The target was citrate lyase acyl carrier protein 2 from Enterobacteriaceae.

Target sequence: MKIIKDALAGTLESSDVMIRIGPSSEPGIRLELESLVKQQFGAAIEQVVRETLAKLGVERALVSVDDKGALECILRARVQAAALRAAEQTEIQWSAL

Starting nanobody, numbered sequentially along its chain: QVQLVESGGGLVQAGGSLRLSCAASGSISSNYLVGWYRQAPGKQRELVAVIWDERNTDYADSVEGRSTISSDNAKNTVYLQLSSLKPEDTAVYYCNARRWDDSVWKFTDSYWGQGTQVTVSS

The two are predicted to dock like this:
């Protein structure tokens, strides 16, 4: 899956997360993380983001995560939605999730 | 700095419709996440909808299917169309814009309007 444009998913509300994904000129995933629980859970949040993108076959992207205490399942859903919007995909390869 | 002015509120009967407008003092088409919020008397302010562009919108569950957020970039205006209005939708509706900063790849600034009153009578 190739990221071809900027896209967003989520909100900046309590118990949600805002995800933005955009194209990158560099290989790999570059991640900017803000979180209310960054000190305690930042590594776990980053792992979920990277794992979700890897399962979608995203090898190159700029990613911004602004976490307001989202549950892990919400975080995965928002990353998936943002990635699909950014790749202009209307169908998911369900086996990759 | 961006100034936001809401309009289009008023009194409407249940089942009716309103279109709220959020006019910005400058361009909000390319670097702003715009949201509509509402606050009923004695309640916390809650999200209604957000728009980045026409392909990147999200809605609160309470209004999904009854609201549409949209933008007119030529007018620097974001709209909230409310339909099938209920007395529970009575609130002050606020517009919010959050500026995206490409140099640091995150939202950095937030601006609020003064609000517009929506009153839904039974």
């Amino acid at each position: 899956m190739k990221i071809i444009k900027d896209a967003l998913a989520g909100t900046l509300e309590s118990s949600d997360v805002m995800i933005r994904i955009g194209p990158s000129s560099e290989p790999g995933i570059r991640l900017e993380l803000e979180s209310l629980v960054k000190q305690q859970f930042g590594a776990a949040i980053e792992q979920v983001v990277r794992e979700t993108l890897a399962k979608l076959g995203v090898e190159r992207a700029l990613v911004s995560v602004d976490d307001k205490g989202a549950l892990e399942c919400i975080l995965r859903a928002r990353v998936q939605a943002a990635a699909l919007r950014a790749a202009e995909q209307t169908e998911i390869q369900w086996s990759a999730l | 700095q961006v100034q936001l002015v809401e309009s289009g509120g008023g009194l409407v009967q249940a089942g009716g419709s309103l279109r709220l407008s959020c006019a910005a003092s400058g361009s909000i088409s390319s670097n702003y996440l715009v949201g509509w919020y509402r606050q009923a008397p004695g309640k916390q302010r809650e999200l209604v909808a957000v728009i980045w562009d026409e392909r990147n919108t999200d809605y609160a569950d309470s209004v999904e299917g009854r609201s549409t957020i949209s933008s007119d970039n030529a007018k620097n205006t974001v709209y909230l169309q409310l339909s099938s209005l209920k007395p529970e939708d009575t609130a002050v509706y606020y517009c919010n814009a959050r500026r995206w900063d490409d140099s640091v790849w995150k939202f950095t600034d937030s601006y609020w309007g003064q609000g517009t009153q929506v009153t839904v009578s039974s």

All structures and binding changes described here were predicted by computer rather than measured.

## Variant 1

W52F + T57I + W105F was predicted to improve binding and became the template, the design on which further swaps were made. In the binder's CDR2, F52 still lay against target L8 but gave up R20, while I57 gained a backbone hydrogen bond to target R85. In CDR3, F105 kept the tryptophan's backbone hydrogen bond to target S64 and traded packing on R20 for E32 and V63. The smaller ring may have suited these target strands, but no swap could be credited individually.

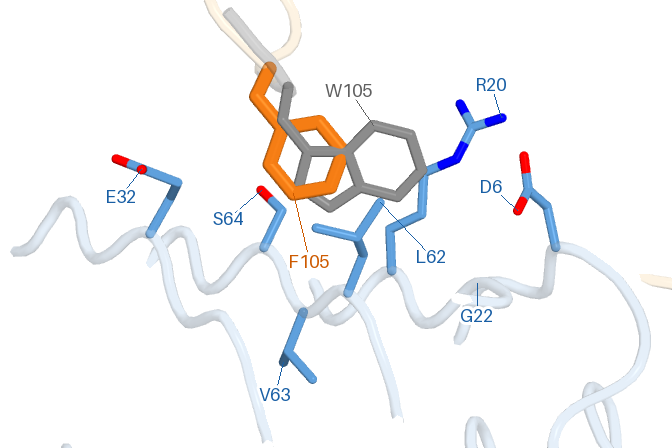
W105F, with the old side chain in gray, the new one in orange, and target residues including R20, E32, V63 and S64 in blue. Throughout, dashed lines are the polar contacts of just the one model drawn; the description keeps to bonds found in a majority of the models.

## Variant 2

With F52Y + N56R + F105D, predicted binding was far weaker, and the binder could not be placed reliably. In the template, N56 had hydrogen-bonded to the backbone of target L8, F52 had touched the same leucine, and F105 had covered target L62 and V63. A long arginine might have broken that bond, and a charged aspartate would have been a poor substitute for the ring.

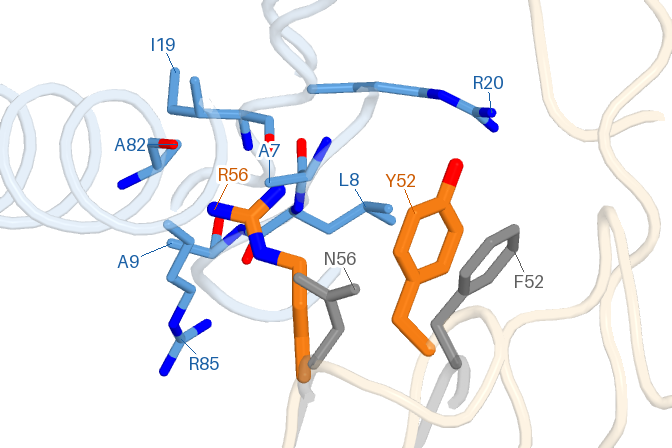
N56R and F52Y, overlaid on the template's pose, near target A7, L8, R20 and R85.

## Variant 3

F52Y + N56E + D58E ranked far lower, with no dependable model of the complex. The binder's D58 had hydrogen-bonded to the backbone of target G10 and formed salt bridges with R78 and R85. Glutamate preserved that charge, but longer side chains at 56 and 58 may have fitted poorly so close to the target backbone.

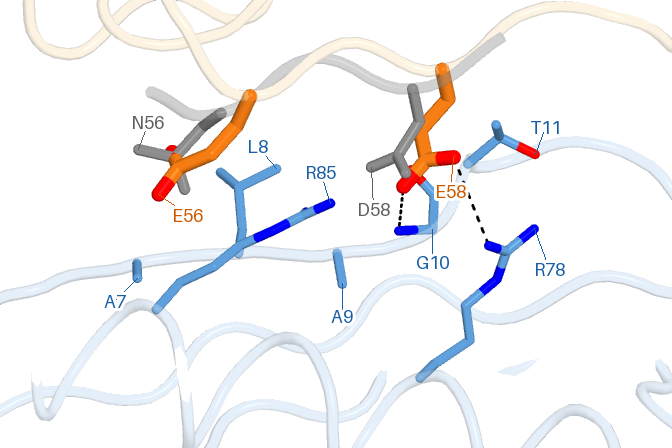
D58E and N56E beside target L8, G10, R78 and R85.

## Variant 4

D109G was predicted to stabilize the complex and was carried forward. Neither aspartate nor glycine at this CDR3 position touched the target consistently, so the contacts did not explain the gain. An effect on the loop's shape was one possibility.

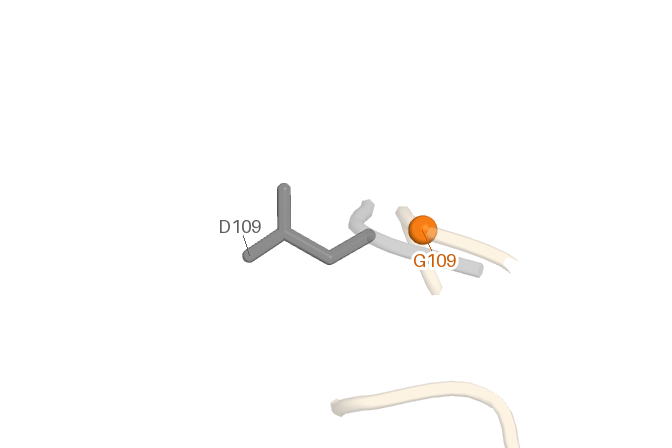
D109G, with no target residue near enough to be drawn.

## Variant 5

Predicted binding was greatly reduced by L33Q + D58S + F107W, and the binder's placement became uncertain. Previously, L33 in CDR1 had rested on target M18, and F107 on L8, L12 and M18. A polar glutamine and a bulkier tryptophan could each have disturbed this hydrophobic patch, while serine removed the charge that had faced target R78 and R85.

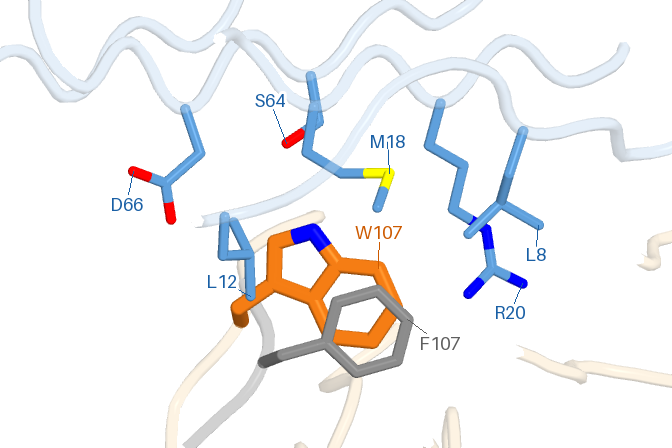
F107W among target residues including L8, L12 and M18.

## Variant 6

W100Y was predicted to impair binding severely. Like the tryptophan, this CDR3 tyrosine lay against target R20. It also added a hydrogen bond to target S64, and binder D102 gained a salt bridge with R20. These contacts did not account for the decline, although the broader tryptophan ring may have offered the arginine a better surface.

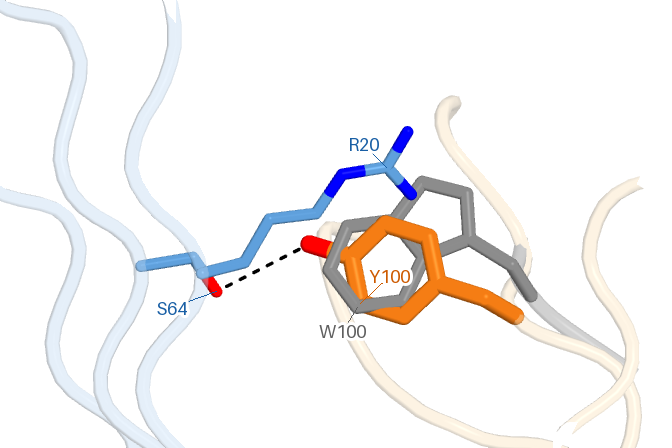
W100Y next to target R20 and S64.

## Variant 7

V50I + D58N + W100Y ranked far below the template and gave no trustworthy binding geometry. The binder's V50, in CDR2, had only grazed target G10 and T11, and asparagine at 58 lacked the charge for aspartate's salt bridges. Because W100Y had already been very costly alone, the effects of the other swaps could not be read from this result.

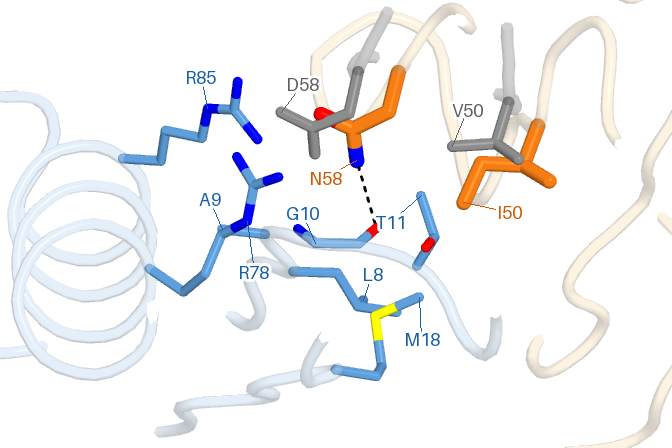
D58N and V50I near target G10, T11, R78 and R85.

## Variant 8

D58E + F105Y + F107Y was predicted to destabilize the complex greatly. E58 held on to target G10 and R85 but lost the salt bridge with R78. Y105 hydrogen-bonded to the backbone of target G22 and L62 in place of the earlier bond to S64, and Y107 kept target M18 but left L8 and L12. The binder's framework residue Y37 also lost its hold on target E13. Together, these conservative swaps appeared to have shifted the interface, and new packing by binder L33 and F52 did not compensate.

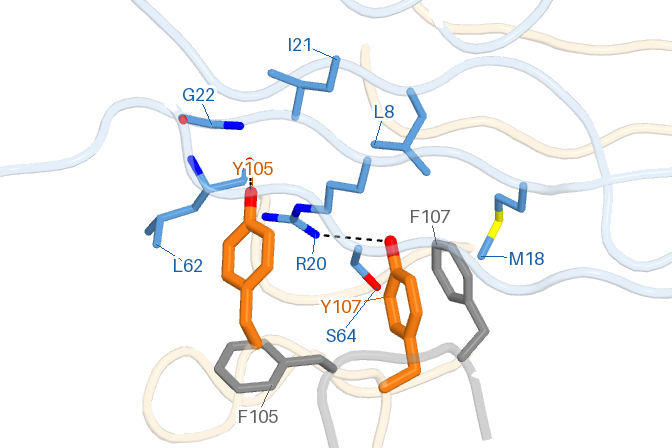
F105Y and F107Y with target L8, M18, G22, L62 and S64.

## Variant 9

R55E made predicted binding stronger and joined the template. The CDR2 arginine had formed a salt bridge with target E88, but had also sat near the positive charge of target K5. Glutamate paired with K5 instead, and binder K106 regained a salt bridge with target E34. Turning a repulsion into an attraction probably outweighed the loss of E88.

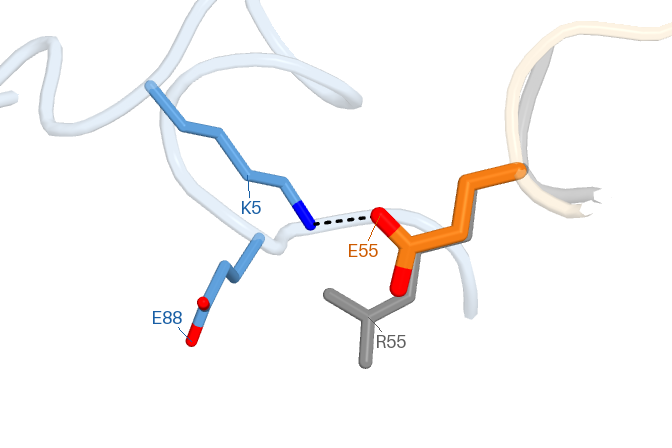
R55E with target K5 and E88.

## Variant 10

For F52A + E55G + F105W, predicted binding was much weaker. A52 scarcely reached target L8, G55 gave up the salt bridge with target K5, and binder L33 came away from target M18. W105 still packed along the target strands and bonded to S64, so the shortened CDR2 side chains seemed the likelier cause.

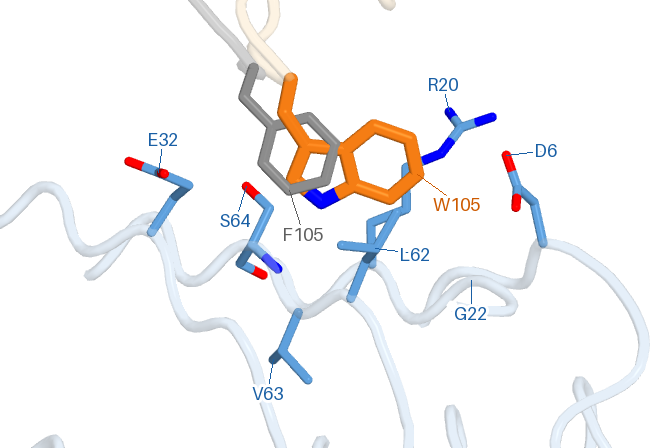
F105W near target R20, G22, E32, L62 and S64.

## Variant 11

I57F sharply reduced predicted binding. The backbone hydrogen bond from binder position 57 to target R85 gave way to a marginal contact, and neighbouring D58 lost its bonds to target G10 and R85. The bulky ring may have displaced this stretch of CDR2, which would explain how a side-chain swap broke a backbone interaction.

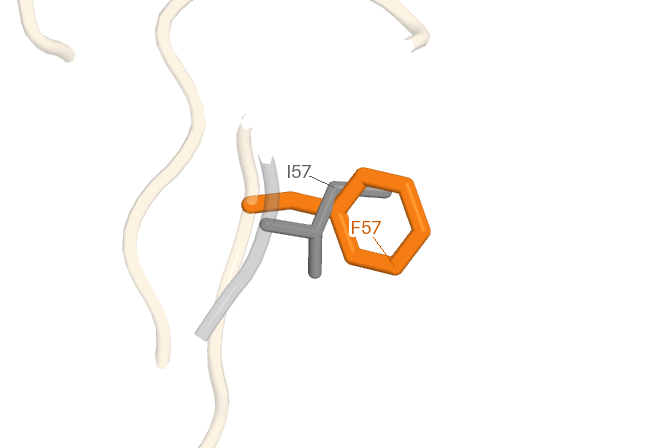
I57F, with no target residue within drawing range.

## Variant 12

On its own, E55G ranked far lower than the template. Glycine lost the salt bridge with target K5 and only brushed R85, while binder D58 parted from target R78. The missing charge, perhaps with a looser backbone, was a plausible cause. This swap could therefore have accounted for much of the decline in variant 10.

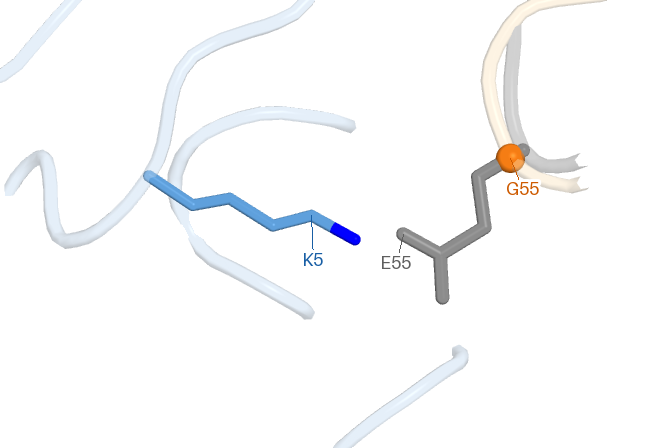
E55G beside target K5.

## Variant 13

W100F was predicted to weaken binding greatly. Phenylalanine stayed against target R20 and also reached S64. Binder N31 and F52 picked up contacts with R20, although D58 lost its salt bridge to target R78. As with tyrosine, added contacts did not make up for the swap, suggesting that position 100 needed the larger ring.

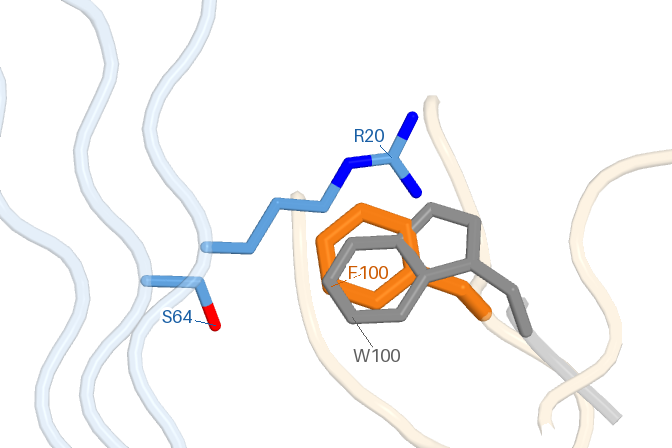
W100F alongside target R20 and S64.

## Variant 14

With F107E, the complex was predicted to be heavily destabilized, and no reliable arrangement emerged. The binder's phenylalanine had nestled against target L8, L12 and M18. A carboxylate there would probably have had to shed water without finding a polar partner, while also giving up the ring's hydrophobic packing.

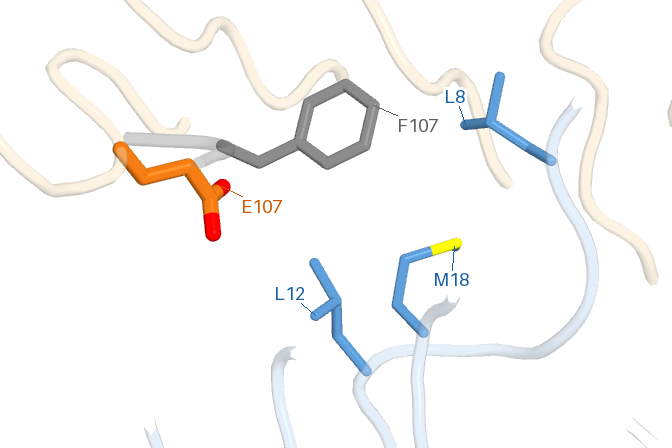
F107E, superimposed on the template's pose, with target L8, L12 and M18.

## Variant 15

E55D left predicted binding essentially unchanged, and the template kept E55. Aspartate made the same salt bridge with target K5 as glutamate had. Set beside the results for arginine and glycine, this suggested that negative charge mattered more here than side-chain length.

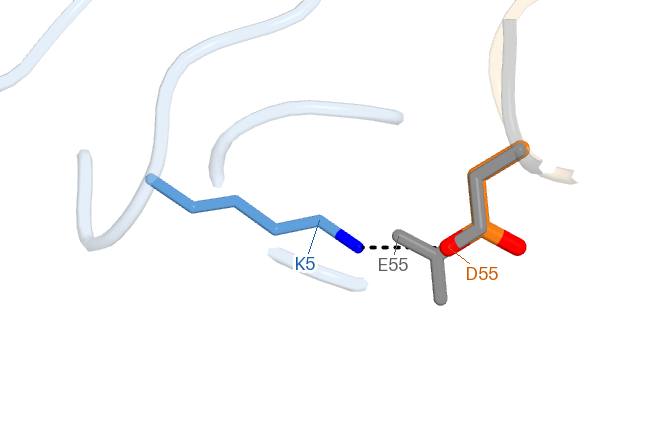
E55D next to target K5.

## Variant 16

Predicted binding fell steeply with N56Y. Asparagine had packed against target A7 and L8 and hydrogen-bonded to the L8 backbone. Tyrosine instead lay against L8, A9 and R85 and bonded to the backbone of G10. Nearby, binder E55, I57 and D58 lost their bonds to target K5, R85 and G10, respectively. The large ring seemed to have made its contacts at its neighbours' expense.

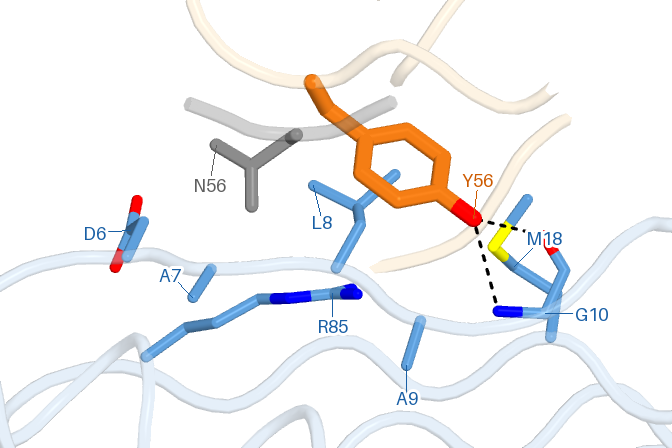
N56Y among target A7, L8, A9, G10 and R85.

## Variant 17

D58V was predicted to impair binding by a wide margin. Valine touched target T11 but could replace neither the hydrogen bond to G10 nor the salt bridges with R78 and R85. Binder I57 also lost its bond to R85. Tested alone, this swap supported the idea that the aspartate anchored CDR2 against the target's loop and its helical arginines.

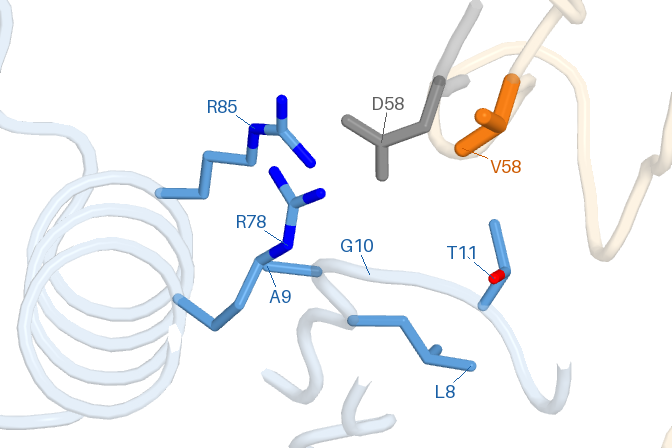
D58V near target G10, T11, R78 and R85.

## Variant 18

K106R ranked higher and was kept. The CDR3 arginine preserved the lysine's salt bridge with target E34 and added packing against that residue, although binder F105 lost contact with target L62. The broad, flat guanidinium group may have fitted the glutamate more closely while supplying the same charge.

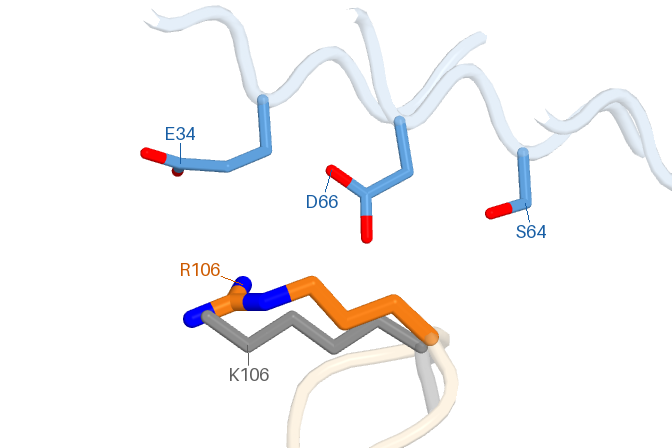
K106R with target E34, S64 and D66.

## What this target wanted from a binder

The best design overall was variant 18, which carried W52F + R55E + T57I + W105F + K106R + D109G. Its predicted binding was far stronger than that of the starting nanobody, and its interface was modelled with confidence.

Final sequence: QVQLVESGGGLVQAGGSLRLSCAASGSISSNYLVGWYRQAPGKQRELVAVIFDEENIDYADSVEGRSTISSDNAKNTVYLQLSSLKPEDTAVYYCNARRWDDSVFRFTGSYWGQGTQVTVSS

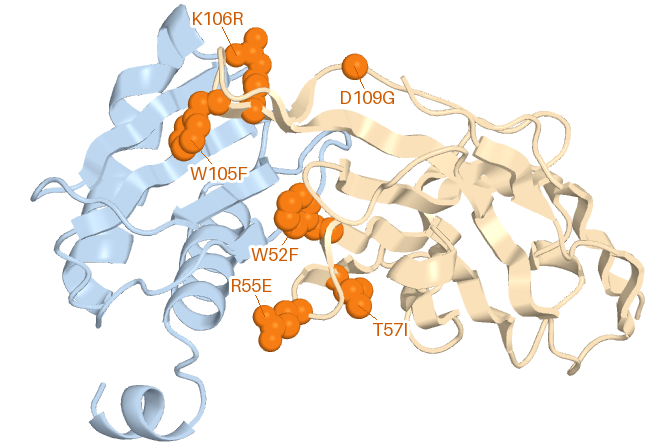
The whole final complex, with the target in pale blue, the binder in pale orange, and side chains that differ from the start as orange spheres.

In CDR2, the predictions favored an acidic residue at 55 facing target K5, asparagine at 56 against the backbone of target L8, and aspartate at 58 engaging target G10, R78 and R85. Isoleucine was preferred to phenylalanine at 57.

In CDR3, they favored tryptophan at 100 against target R20, arginine at 106 against E34, and phenylalanine at 107 on the hydrophobic patch of L8, L12 and M18. Glycine at 109 helped without a steady contact.

Binder F52, on target L8, and F105, on the strands around target S64, were favored only as part of a group with I57. Binder L33 met target M18, R98 met L12, and framework Y37 and L47 met E13, but none was tested alone.

The predictions argued against smaller rings at binder position 100, a negative charge at 107, aromatic bulk at 56 or 57, and removal of the acids at 55 or 58.